Variants of a minibinder against bacterial citrate lyase acyl carrier protein

The target was bacterial citrate lyase acyl carrier protein: MELKKAAMAGTVESSDAQITVEPGTNGIELNIESSVIQQYGRQIKAVVLETLKKLDVKNAKVSVVDKGALDCTLKARVEGAVFRSINDDPDTPNPWEVL

The starting minibinder was: LKLLEKLIEFVVYLVDRIMALTPKATAKLNKGFRKVNRLVKKIKATPKNRRKNWRQAARIMGKMLKTLYKYASKLKKKMVKMAQKLLKKVRHSS

Computed backbone of the complex, before any changes:
């Protein structure tokens, strides 16, 4: 998939993460801010990158502001931001239909 | 536990995609989500009361799906029903 515009999903509330994505030209550029960066920064990066790979996103600028989100929340926020960046039609089938 | 986490991922995604939610409904869903997150952390931390905590998490997710069904467009209702089928699998795997 190729991102088409800047998009955001999530919040900076406790147990959530705010994910911002932008079109990129040279791979994945990832910036992470986290309240638990020392303990979980590597895991947060891995979850975000894994989710982008499953969505077949090869080029993106991605910003993460994490407030202690579960991995499943991180995945969902990445998915939401990516689909908003590609196509913001709320009735478009999501990737769960292809899984 | 993996099925419950998959259900959470799908429901969080659906909340993000349903644009007709009122601020009150959004606040209620976020409150439910925080409770489920707390329960998932308990389930991962200890086997004690795992079945009880798991059932409570599933119950909250069911209420959240019922709310989402109320606000979903016709096409999005199909996705909510898929999540409800996944919830049945989650309940049977406990």
């Amino acid at each position: 998939m190729e991102l088409k515009k800047a998009a955001m999903a999530g919040t900076v509330e406790s147990s959530d993460a705010q994910i911002t994505v932008e079109p990129g030209t040279n791979g994945i550029e990832l910036n992470i801010e986290s309240s638990v960066i020392q303990q979980y920064g590597r895991q947060i990066k891995a979850v975000v990158l894994e989710t982008l790979k499953k969505l077949d996103v090869k080029n993106a600028k991605v910003s993460v502001v994490d407030k202690g989100a579960l991995d499943c929340t991180l995945k969902a926020r990445v998915e939401g931001a990516v689909f908003r960046s590609i196509n913001d039609d709320p009735d478009t089938p999501n990737p769960w239909e292809v899984l | 536990l993996k099925l419950l986490e998959k259900l959470i991922e799908f429901v969080v995604y659906l909340v993000d995609r349903i644009m007709a939610l009122t601020p009150k409904a959004t606040a209620k869903l976020n409150k439910g989500f925080r409770k489920v997150n707390r329960l998932v952390k308990k389930i991962k931390a200890t086997p004690k009361n795992r079945r009880k905590n798991w059932r409570q998490a599933a119950r909250i997710m069911g209420k959240m799906l019922k709310t989402l069904y109320k606000y979903a467009s016709k096409l999005k209702k199909k996705m909510v029903k898929m999540a409800q089928k996944l919830l049945k699998k989650v309940r049977h795997s406990s």

Every structure and every shift in binding described here came from computation, and none was measured.

Round 1. We began with two changes in the binder's first helix, glutamate 9 to leucine and tyrosine 13 to tryptophan. Glu9 had rested against the target's Cys72, Lys75, Ala76, Glu79 and Trp96, and Tyr13 against its Glu79, Gly80, Phe83 and Asn94. The pair ranked worse than the start and was dropped. The variant could not be placed reliably on the target, leaving the cause open.

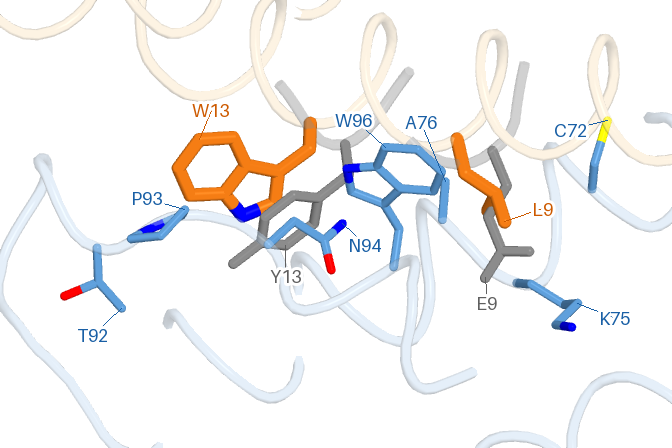
Glutamate 9 to leucine and tyrosine 13 to tryptophan near target Lys75, Ala76 and Trp96, with old side chains gray, new ones orange and target residues blue. These views use one predicted model apiece and draw its polar contacts as dashes; only those that persist from model to model count as bonds in the text.

Round 2. Methionine 79 to glutamine altered a fourth-helix residue that had grazed the target's Asn94 and Glu97. Predicted affinity hardly moved, so the start remained the best design so far. Gln79 only brushed Glu97, suggesting that little depended on this side chain at that stage.

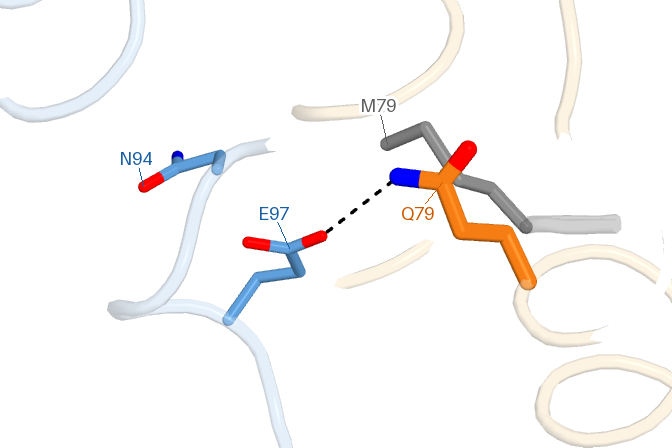
Methionine 79 to glutamine, with target Asn94 and Glu97.

Round 3. Next came glutamate 9 to proline with aspartate 16 to tyrosine. Glu9 had lain along the target helix around Ala76, while Asp16 had formed salt bridges with the target's Arg77 and Arg84. The calculation disfavored the combination, and it was set aside. No trustworthy arrangement emerged; proline might have disturbed the helix, or the salt bridges might have been missed, but the two effects could not be separated.

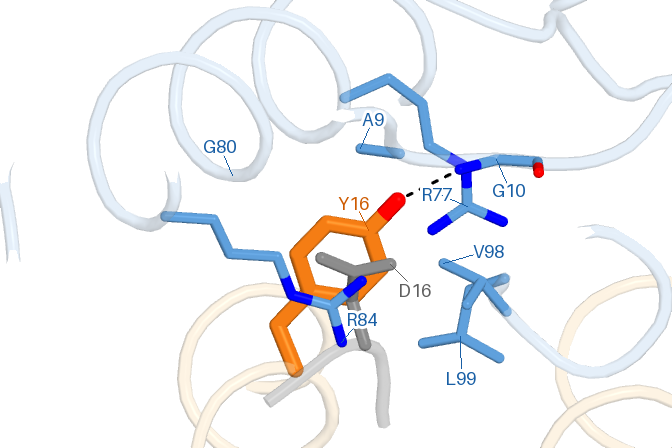
Aspartate 16 to tyrosine, near target Arg77, Gly80 and Arg84.

Round 4. Isoleucine 8 to arginine replaced a side chain that had leaned on the target's Cys72. This was predicted to impair binding, and Ile8 stayed. The modelled complex was too uncertain to inspect, though a long, charged residue plausibly suited this small nonpolar contact poorly.

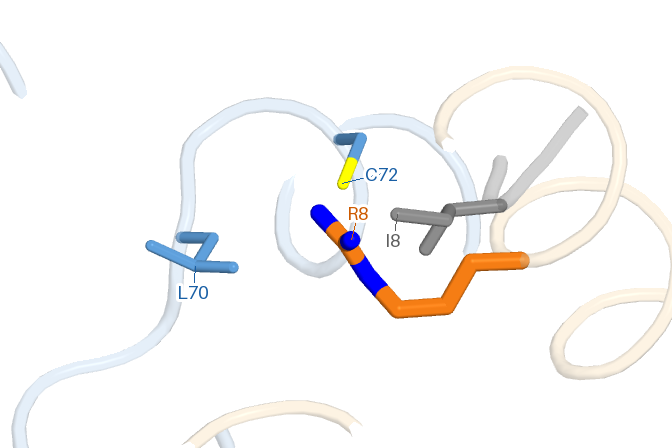
Isoleucine 8 to arginine, beside target Leu70 and Cys72.

Round 5. Arginine 17 to threonine, also in the first helix, replaced a residue lying near the target's Arg84. Predicted affinity rose, making this the best design so far. Thr17 settled against the target's Phe83. The likely benefit was relief of repulsion between two positive charges, together with a compact contact on an aromatic ring.

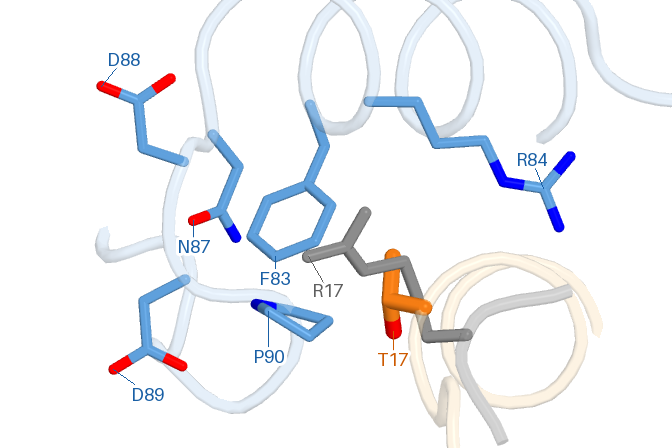
Arginine 17 to threonine, with target Phe83 and Arg84.

Round 6. Valine 12 to threonine put a hydroxyl where the binder had met the target's Ala76 and Arg77. The ranking was essentially unchanged, and Val12 was retained. Threonine touched the same partners, probably because the two branched side chains have similar shapes, although some second-helix contacts disappeared.

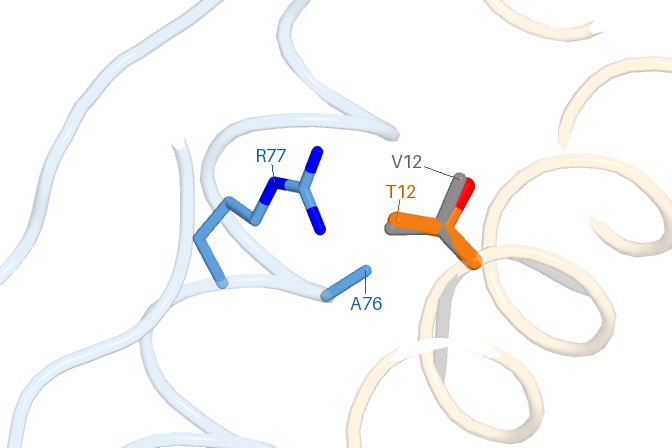
Valine 12 to threonine, against target Ala76 and Arg77.

Round 7. In the loop before the binder's fourth helix, serine 73 to asparagine changed a residue that had just reached the target's Asp91. There was no clear predicted gain or loss, so serine stayed. Asn73 found no consistent partner, which suggested a position of little influence in this design.

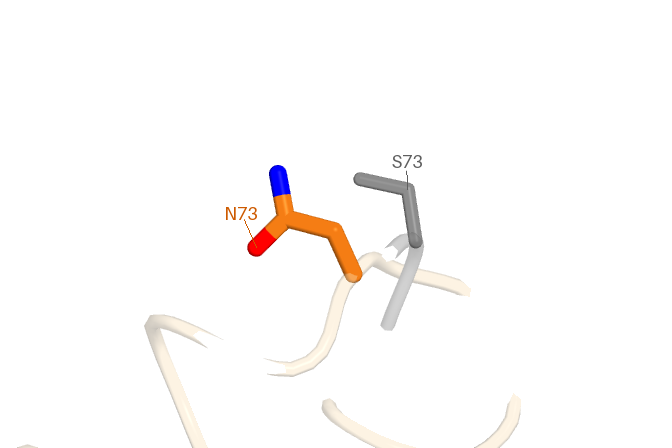
Serine 73 to asparagine, with the old binder overlaid on the new pose and no target residue near enough to draw.

Round 8. Back in the first helix, the change was phenylalanine 10 to arginine. In the best design so far, Phe10 had touched the target's Leu99. The calculation favored arginine, and it was carried forward with Thr17. Arg10 lay against the target's Trp96, as the binder's Leu14 and Met79 now did too. Arginine can stack its flat, charged end on an aromatic ring, and this gathering around Trp96 may have outweighed contacts lost elsewhere.

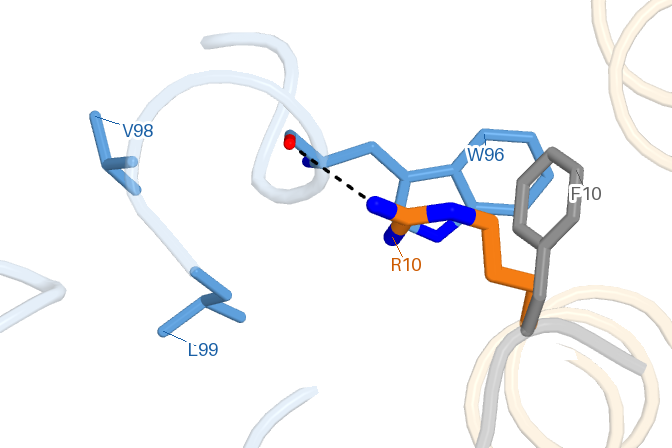
Phenylalanine 10 to arginine, with target Trp96, Val98 and Leu99.

Round 9. Lysine 41 to tyrosine took us to the second helix, where Lys41 had hydrogen-bonded to the target's Ser15 and Gly68 backbone and rested on its Leu70. Predicted affinity stayed about level, and the change was not kept. Tyrosine preserved the Gly68 and Leu70 contacts, which apparently sufficed without the bond to Ser15.

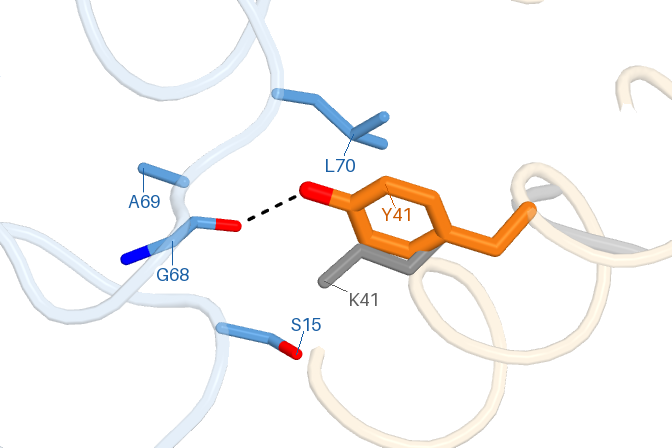
Lysine 41 to tyrosine, near target Ser15, Gly68 and Leu70.

Round 10. Tyrosine 13 to isoleucine exchanged a ring that had touched the target's Glu79, Gly80, Phe83, Pro95 and Trp96. The result was a predicted loss, and the variant was discarded. Ile13 reached only Ala76 and Glu79 on the target. It seemed to give up packing without offering any polar interaction in return.

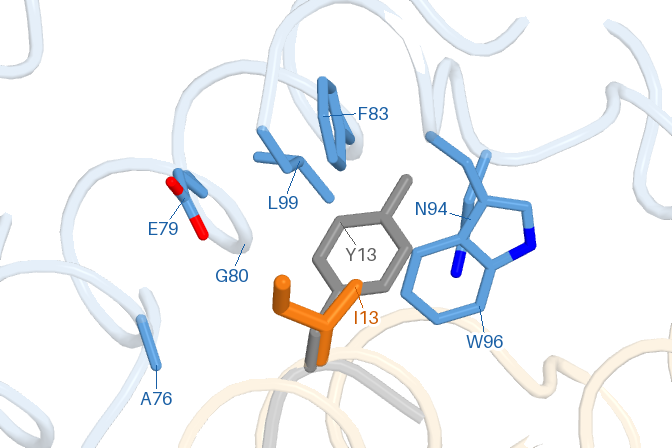
Tyrosine 13 to isoleucine, among target Ala76, Glu79, Phe83 and Trp96.

Round 11. Tyrosine 13 to asparagine was paired with leucine 75 to asparagine. Tyr13 had spanned that same patch, while Leu75, in the fourth helix, had no lasting contact with the target. Predicted affinity rose sharply, and both changes entered the best design so far. Asn13 hydrogen-bonded to the target's Glu79, Asn94 and Trp96; Asn75 bonded to its Asp91 and nestled against Pro93. The binder's Thr17 also gained a bond to Asn94. Short amides apparently matched these polar partners well, but this round alone could not divide the credit.

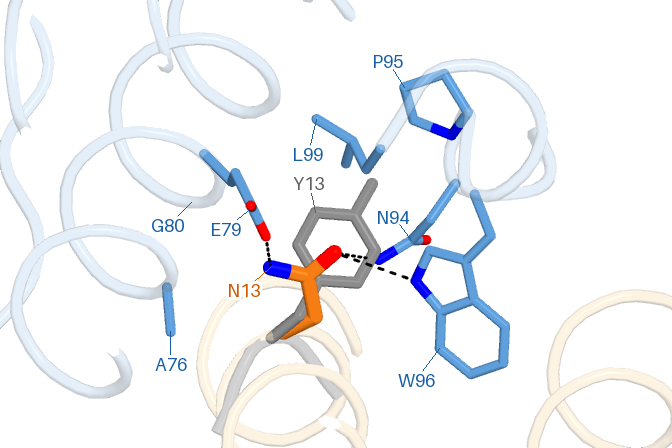
Tyrosine 13 to asparagine, with target Glu79, Asn94 and Trp96.

Round 12. Glutamate 9 to phenylalanine replaced an acid that had sat against the target's Ala76 and similarly charged Glu79. The variant ranked far worse and was dropped. Phe9 contacted the target's Lys75, Ala76 and Glu79, while the binder's Arg10 and Met82 lost interactions with target Trp96. Any relief of repulsion was perhaps outweighed by the ring's bulk or by removing a negative charge near Lys75.

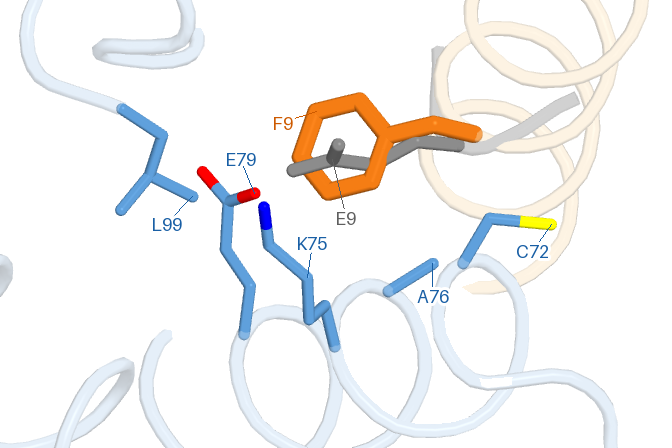
Glutamate 9 to phenylalanine, near target Lys75, Ala76 and Glu79.

Round 13. One helical turn earlier, glutamate 5 to valine changed a neighbor of the target's Cys72. Predicted affinity fell, so Glu5 remained. Valine still touched Cys72, and that contact offered no explanation. Glutamate's charge or its greater tendency to form a helix might have mattered.

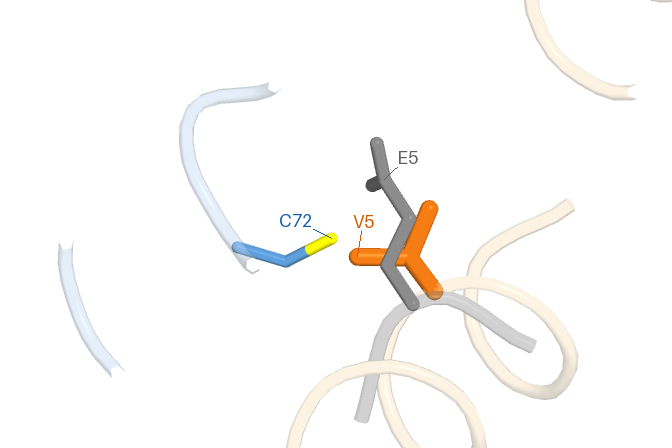
Glutamate 5 to valine, beside target Cys72.

Round 14. Phenylalanine 33 to isoleucine shrank a second-helix side chain that had pressed on the target's Thr73 and Arg77. A large predicted gain followed, and this became the best design so far. Ile33 scarcely reached either residue, but the binder's Met19 now met the target's Phe83 and Arg84, and binder Asn13 added packing against target Asn94. Removing bulk may have let the binder seat better elsewhere.

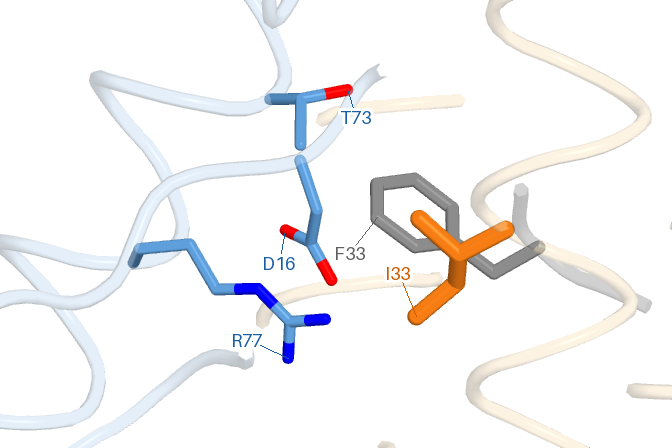
Phenylalanine 33 to isoleucine, with target Asp16, Thr73 and Arg77.

Round 15. Glutamate 5 to arginine reversed the charge of the residue resting on the target's Cys72. It was strongly disfavored by the calculation and was not adopted. Arg5 kept that contact, but the binder's Arg10 left target Trp96, and binder Asn13 lost its bond to target Asn94. Together with the valine result, this suggested a preference for negative charge here, although Glu5 had shown no salt bridge.

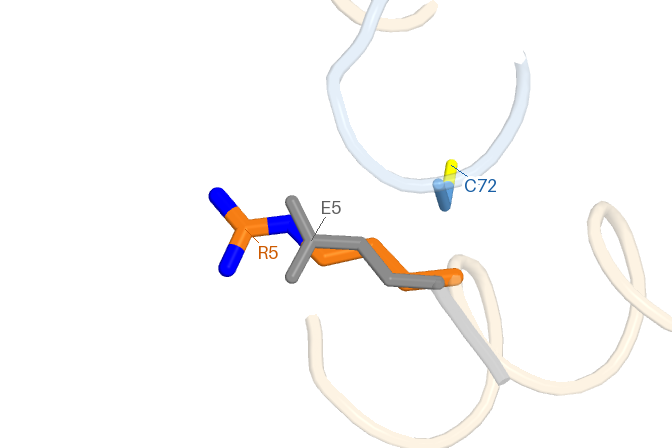
Glutamate 5 to arginine, beside target Cys72.

Round 16. Asparagine 75 to histidine altered the residue that had bonded to the target's Asp91 and touched Pro93. The two designs ranked about equally, and Asn75 stayed. Histidine kept both partners, losing only a bond to the Asp91 backbone, so either polar side chain seemed able to serve.

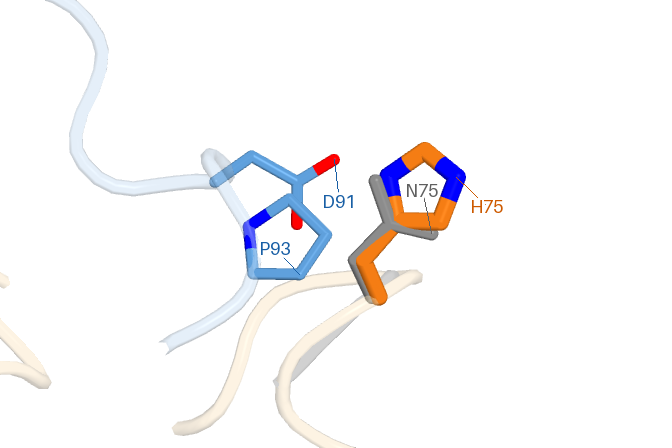
Asparagine 75 to histidine, with target Asp91 and Pro93.

Round 17. Asparagine 13 to tyrosine restored the starting residue where Asn13 had bonded to the target's Glu79, Asn94 and Trp96. Predicted affinity fell steeply, and asparagine was retained. Tyrosine touched the same residues but bonded only to Asn94, and the binder's Thr17 lost its own hold on Asn94. This isolated position 13 as important in its own right, probably because the small amide linked the target's helix and loop through hydrogen bonds.

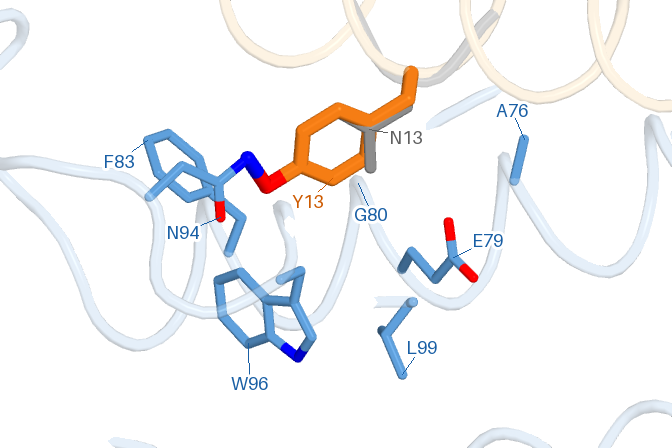
Asparagine 13 to tyrosine, among target Glu79, Asn94 and Trp96.

Round 18. Glutamate 5 to lysine came with glutamate 9 to arginine. Glu5 had touched the target's Cys72, and Glu9 had formed a salt bridge with its Lys75 while lying near Glu79. The pair was predicted to impair binding severely and was rejected. Lys5 still met Cys72; Arg9 paired with Glu79 but faced the positive Lys75, and the binder's Asn13 lost its bonds to target Asn94 and Trp96. Repulsion and those lost bonds were plausible causes, though neither change could be blamed alone.

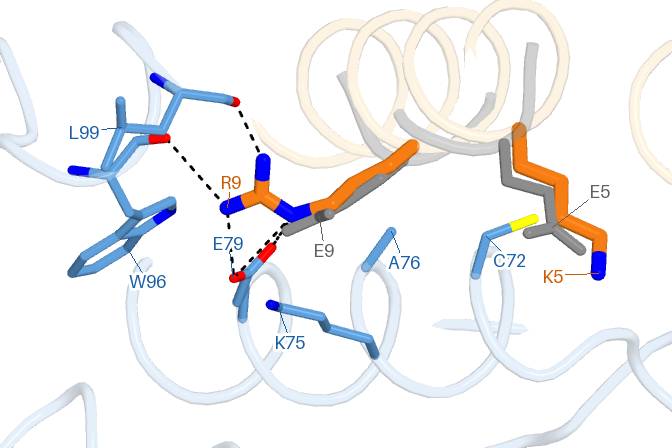
Glutamate 5 to lysine and glutamate 9 to arginine, near target Cys72, Lys75 and Glu79.

The best design overall came from round 14 and ranked far better than the start. It carried Arg10, Asn13, Thr17, Ile33 and Asn75: LKLLEKLIERVVNLVDTIMALTPKATAKLNKGIRKVNRLVKKIKATPKNRRKNWRQAARIMGKMLKTLYKYASKNKKKMVKMAQKLLKKVRHSS

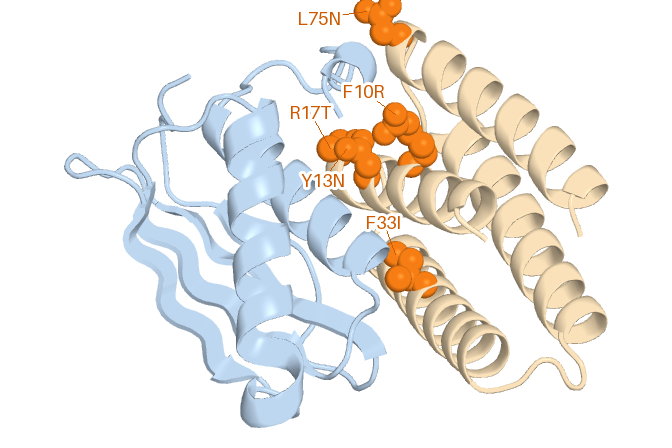
The whole final complex, with the target pale blue, the binder pale orange and side chains differing from the start as orange spheres.

So what did this target want? The predictions favored a first helix that kept glutamates at binder positions 5 and 9, near the target's Cys72 and Lys75, with Ile8 and a small branched residue at position 12 providing packing. They favored asparagine at position 13 to connect the target's Glu79, Asn94 and Trp96, arginine at 10 against that tryptophan, and threonine at 17 beside target Phe83. The binder's Asp16 paired with target Arg77, although it was never changed alone.

Elsewhere, the calculation preferred isoleucine to phenylalanine at binder position 33, and accepted either asparagine or histidine at 75 for bonding to target Asp91. The things to avoid, on these predictions, were positive charge at binder positions 5, 8 and 17, valine at 5, an aromatic ring at 9 or 33, and bulky or nonpolar side chains at 13.